Biochemist: The target is the nucleoid-associated protein GIG_00155 from Mycoplasmatota, and the binder is a helical minibinder of 73 residues.

Target sequence: MNPEMLKRLRKMQSELEKKQKEFNEKEFIVEKQGVKIVAFGNKKIKSISIDEMLIDPEDKELIEDLIVVAWNELIDEIEEAEEELAPAMPNGLPF

Starting binder: SEEERRARELHAALAELRRLGASEEQYERGQSLTASYERLVASGRASSREIRSRFAEAIVTMGFVIRALRAAQ

Backbone model:
């Protein structure tokens, strides 16, 4: 119940929230063989664009396969970047 | 077949590169990608996903050059 320790805990919490908020707004991009996906750090998709050369009603699996691969790669990137944010903070209090 | 249709599309893209005056480097890049696709199909060992991925690489790469050449005319 040390007042100075409580003040430091609140400041640390504020800094963590700021870092998380900044990360949630960061944009991540993958472009793979004519499929481009842009997503935020919170994993919400901002946009998907598909090269016109891929659009073929007789081969919809082409687009589906490429989207699956691109999305999984983008998620891996986001999660790796988020882990870099977190490992600087040991379990419990950083001080 | 899907394989025959895709091969026709790749060769049509190569012909279009020639008609649009693509550089020898651009054309040879397209030939290399087309040959790579055809070798993968001929191997008989590739999954449908691998074949689609290789096709997409070839057709999108050539498509980008075709669009750029058309825009320059």
């Amino acid at each position: 119940m040390n007042p100075e320790m409580l003040k430091r805990l609140r400041k640390m919490q504020s800094e963590l929230e700021k870092k998380q908020k900044e990360f949630n707004e960061k944009e991540f991009i993958v472009e793979k063989q004519g499929v481009k996906i842009v997503a935020f750090g919170n994993k919400k998709i901002k946009s998907i664009s598909i090269d016109e050369m891929l659009i073929d009603p007789e081969d919809k699996e082409l687009i589906e396969d490429l989207i699956v691969v691109a999305w999984n790669e983008l998620i891996d990137e986001i999660e790796e970047a988020e882990e870099e944010l977190a490992p600087a903070m040991p379990n419990g209090l950083p001080f | 077949s899907e394989e025959e249709r895709r091969a026709r599309e790749l060769h049509a893209a190569l012909a279009e590169l020639r008609r649009l005056g693509a550089s020898e480097e651009q054309y040879e890049r397209g030939q290399s990608l087309t040959a790579s696709y055809e070798r993968l199909v001929a191997s008989g060992r590739a999954s449908s996903r691998e074949i689609r991925s290789r096709f997409a690489e070839a057709i999108v790469t050539m498509g980008f050059v075709i669009r750029a050449l058309r825009a320059a005319q």

What is the site like?

Structural biologist: It spans helices and loops, where the target's Q33, G34 and hydrophobic M53, L54, L62, L66 and V69 lie among acidic D51, E52, D56, E58, D59, E61 and D65. All structures and binding outcomes here are computed, not measured.

Biochemist: The starting binder has no reliable pose, so its residues have no assignable contacts. Would S53H/E57F, in helix 3, outcompete it for the target?

Structural biologist: No, it is predicted to lose. The pose stays uncertain, and neither substitution can be blamed individually.

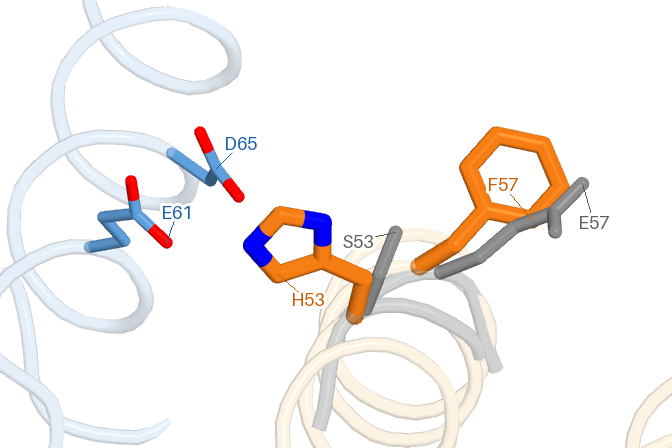
Binder S53H/E57F near target E61 and D65, with the old binder overlaid on the new pose, old side chains gray, new ones orange and target residues blue. Each close-up shows one of several predicted models, with close polar atoms joined by dashes; the text counts only contacts that most of the models share.

Biochemist: Would A56L, also in helix 3, count as affinity-maturing?

Structural biologist: No, it erodes predicted affinity. Leucine adds hydrophobic bulk, but there is no dependable pose to show where that bulk goes.

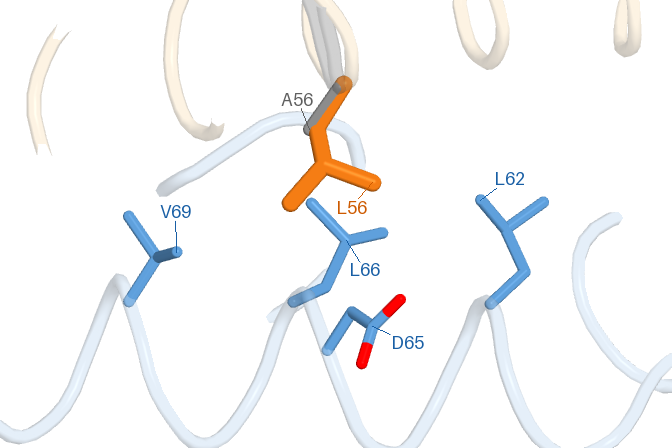
Binder A56L, overlaid near target L62, D65, L66 and V69.

Biochemist: Any binding benefit from the more flexible A56M?

Structural biologist: None, it's a predicted liability, again without a settled pose. Both larger side chains do worse than alanine, so room may be limited.

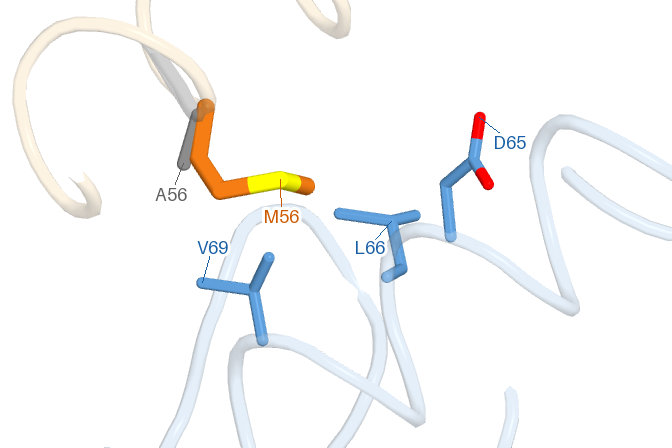
Binder A56M, overlaid near target D65, L66 and V69.

Biochemist: How does F55W, next door, change binding?

Structural biologist: It weakens modelled binding. The larger ring may fit poorly, though the binder's placement is too uncertain to say.

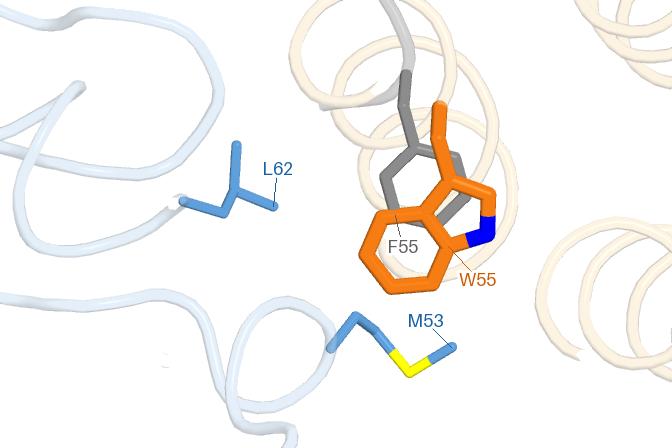
Binder F55W with target M53 and L62.

Biochemist: Does T34V, in helix 2, raise, lower or preserve binding?

Structural biologist: It roughly preserves predicted binding. Valine is close to threonine in size and makes no lasting target contact, which may explain that. The start remains the best design so far.

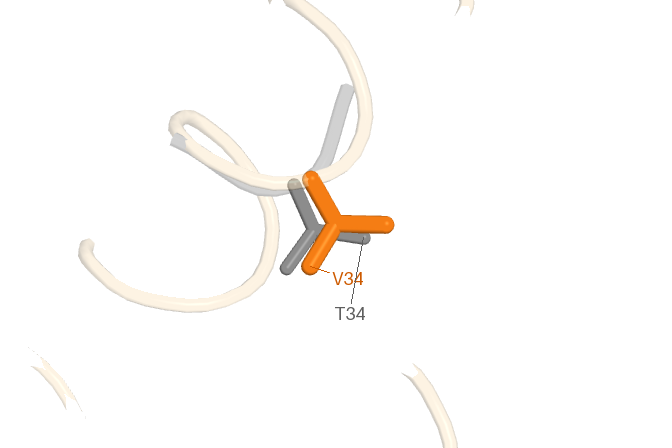
Binder T34V, with no target residue close enough to draw.

Biochemist: Would R67Y, in helix 3, outcompete the start?

Structural biologist: No, it would be expected to lose. It trades a positive charge for an aromatic ring, but no trustworthy contacts emerge to explain the result.

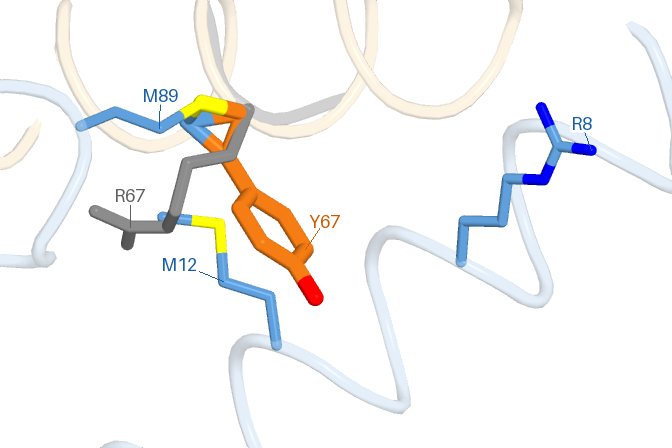
Binder R67Y, overlaid near target R8, M12 and M89.

Biochemist: Does E57S, removing an acid from helix 3, mature affinity?

Structural biologist: No, computed affinity falls, and the unresolved pose offers no explanation. Simply shedding negative charge seems insufficient.

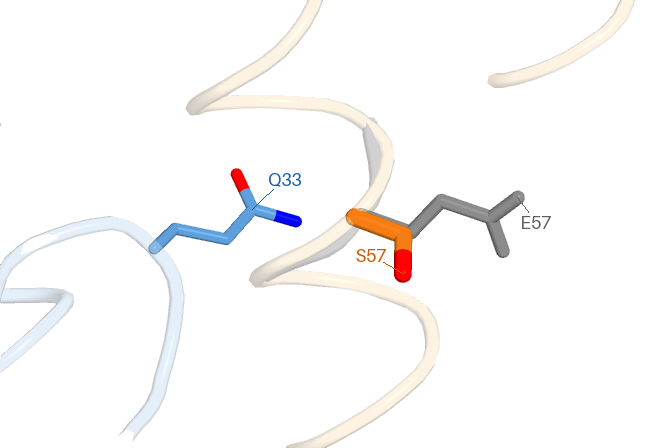
Binder E57S, overlaid near target Q33.

Biochemist: Any benefit from reversing a charge with R67E?

Structural biologist: None, it's a liability in the predictions, with no clear pose. Tyrosine and glutamate both give up arginine's positive charge, which may matter against an acidic site.

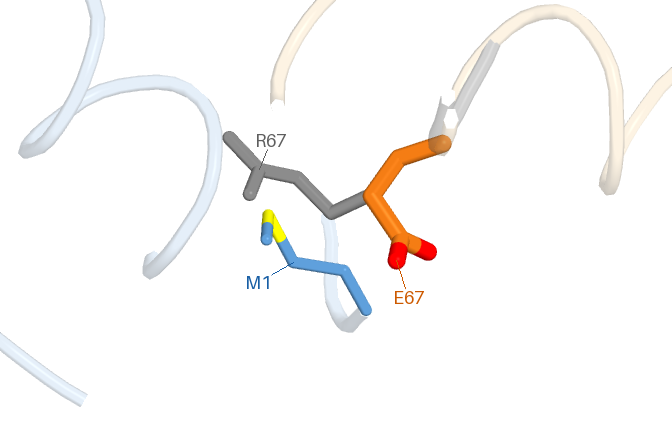
Binder R67E, overlaid near target M1.

Biochemist: Still from the start, what does R52K in helix 3 do to binding?

Structural biologist: It boosts predicted binding and becomes the best design so far. There is now a credible pose, with binder K52 lying against target E61, L62 and D65 and forming salt bridges to both acids. Arginine is also positive, so I infer that lysine's slimmer tip fits better here.

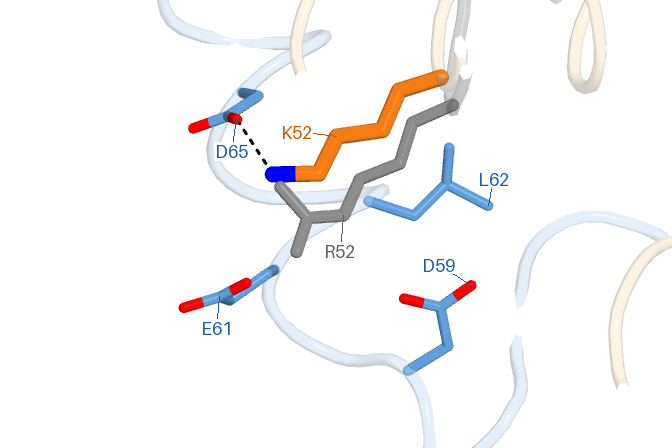
Binder R52K with target D59, E61, L62 and D65.

Biochemist: In that design, binder E2 in helix 1 sits near the like charges of target D59 and E61. Does E2Q raise, lower or preserve binding?

Structural biologist: It raises modelled binding and is carried forward. Binder Q2 hydrogen-bonds to the backbone of target E58 and rests against D59, while binder R5 gains a salt bridge to target D56. The neutral amide probably relieves repulsion while supplying a hydrogen-bond donor.

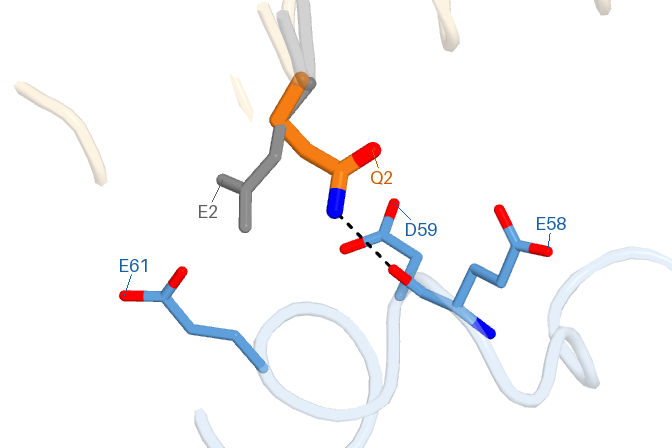
Binder E2Q with target E58, D59 and E61.

Biochemist: Binder K52 touches target L62 and pairs with E61 and D65. Would K52E outcompete the best design so far?

Structural biologist: No, it is predicted to lose by a wide margin, and the pose is no longer reliable. Glutamate probably turns attraction to those acids into repulsion, so lysine stays.

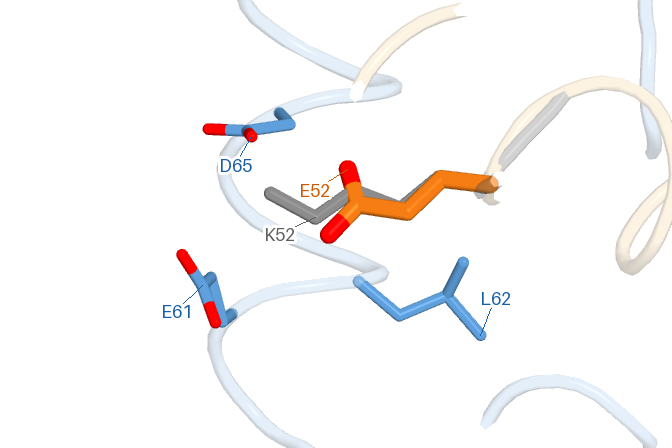
Binder K52E, laid onto the earlier design's pose, with target E61, L62 and D65.

Biochemist: Binder G63, in helix 3, only grazes target M53. Would G63W be affinity-maturing?

Structural biologist: No, predicted affinity drops sharply, and the binder has no convincing placement. Tryptophan likely needs far more room than this position offers.

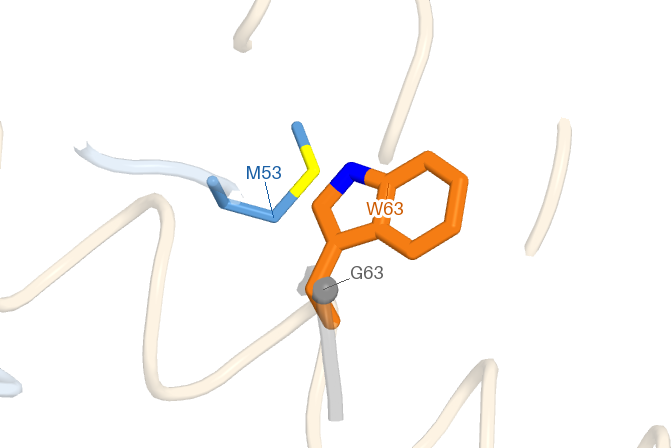
Binder G63W with target M53.

Biochemist: Binder E9, in helix 1, lies close to another acid, target D56. Any binding benefit from E9K?

Structural biologist: Yes, a predicted benefit, so it joins R52K and E2Q. Binder K9 forms a salt bridge with target D56. Replacing repulsion with attraction apparently outweighs a loss elsewhere, the bridge from binder K52 to target D65.

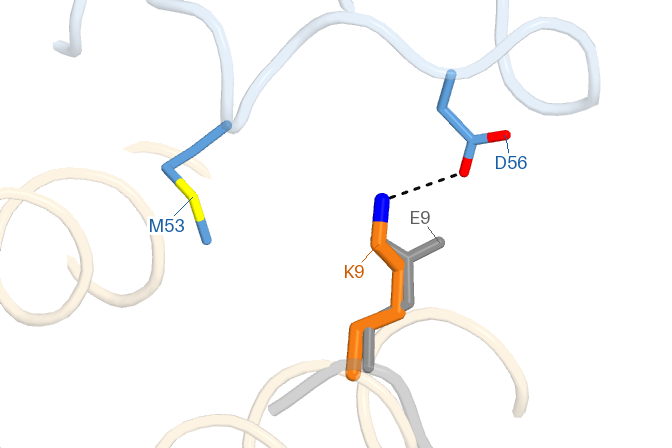
Binder E9K with target M53 and D56.

Biochemist: Binder Q2 contacts the target's E58 backbone and D59, and binder R6, also in helix 1, forms a salt bridge with D59. How does Q2R/R6A change binding?

Structural biologist: It erodes computed binding and is not kept. Binder R2 takes over the bridge to target D59, and binder K52 regains target D65, but A6 has no stable partner and the backbone hydrogen bond is gone. One arginine may not cover both roles, though the substitutions' effects cannot be separated.

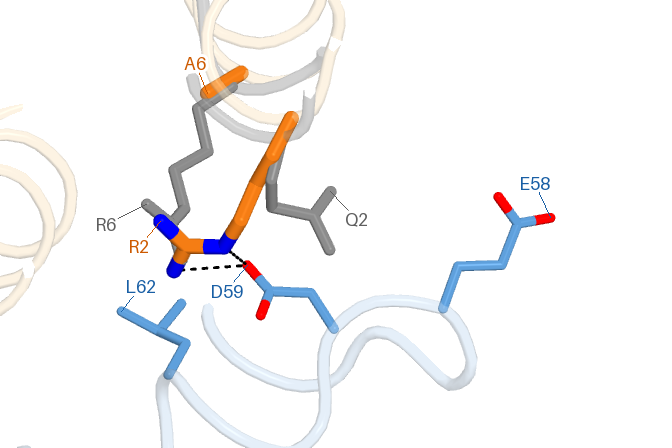
Binder Q2R/R6A with target E58, D59 and L62.

Biochemist: Binder T61, in helix 3, has no persistent target contact. Does T61I raise, lower or preserve binding?

Structural biologist: It leaves predicted binding about the same, so threonine stays. Isoleucine doesn't engage the target either. The bridge from binder K52 to target D65 returns, without evident advantage.

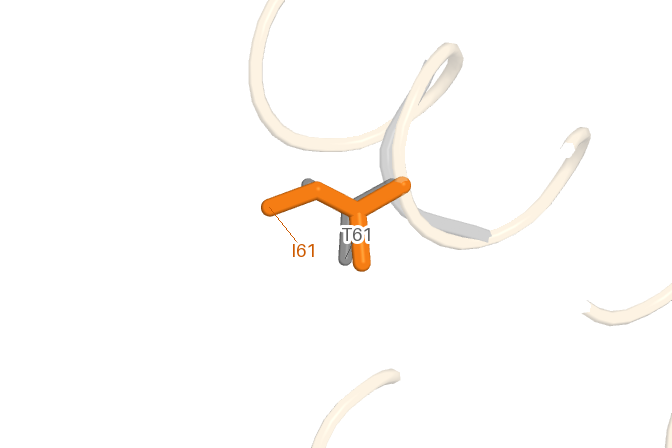
Binder T61I, with no target residue close enough to draw.

Biochemist: In helix 3, binder R49 leans on target V69, and binder S53 hydrogen-bonds to target Q33. Would R49V/S53Q outcompete the best design so far?

Structural biologist: Yes, it is expected to, and both are kept. Binder V49 now sits against target D65, binder Q53 packs against target Q33 in place of the hydrogen bond, and binder K52 recovers its bridge to D65. The helix may seat more snugly, but neither substitution can take the credit alone.

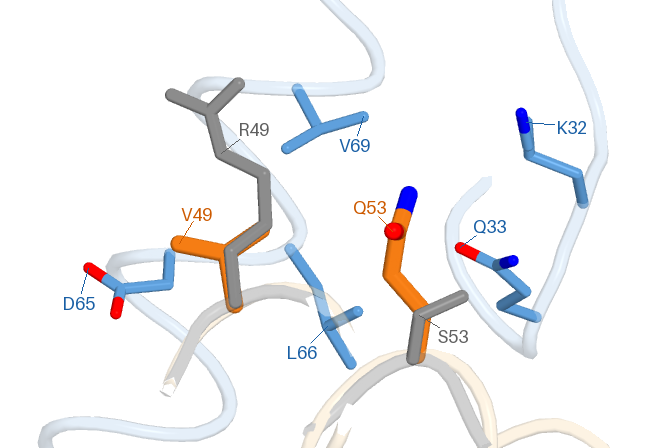
Binder R49V/S53Q with target K32, Q33, D65, L66 and V69.

Biochemist: Which design ranks highest overall?

Structural biologist: The one carrying E2Q/E9K/R49V/R52K/S53Q. It is predicted to bind far better than the start, with a confidently modelled interface.

Final binder: SQEERRARKLHAALAELRRLGASEEQYERGQSLTASYERLVASGRASSVEIKQRFAEAIVTMGFVIRALRAAQ

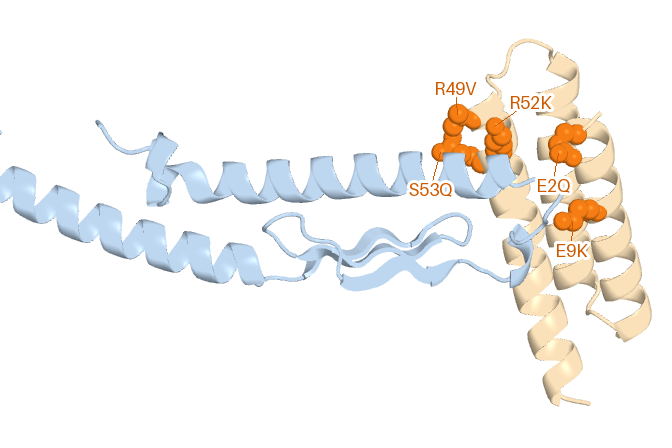
The whole final complex, with the target pale blue, the binder pale orange and side chains that differ from the start as orange spheres.

Biochemist: So what does this target want from a binder?

Structural biologist: The predictions favor positive charges around a hydrophobic contact patch. On binder helix 1, that means R5, R6 and K9 facing the target's acidic loop of D56, E58 and D59, with a neutral hydrogen-bond donor at position 2. On helix 3, they favor lysine specifically at 52, for target E61 and D65, and arginine at 67, which pairs with target D51 and E52 in the final model.

Between those charges, binder F55 meets target L62, binder A56 meets target Q33 and L66, binder I59 meets target M53, and binder V60 meets target G34, D51 and L54. Valine at binder position 49 and glutamine at 53 are favored as a pair.

The predictions argue against acids at binder positions 2, 9, 67 and especially 52, and against added bulk at 55, 56 and especially 63. Modest hydrophobic substitutions at binder positions 34 and 61, which make no lasting contact, offer no expected gain.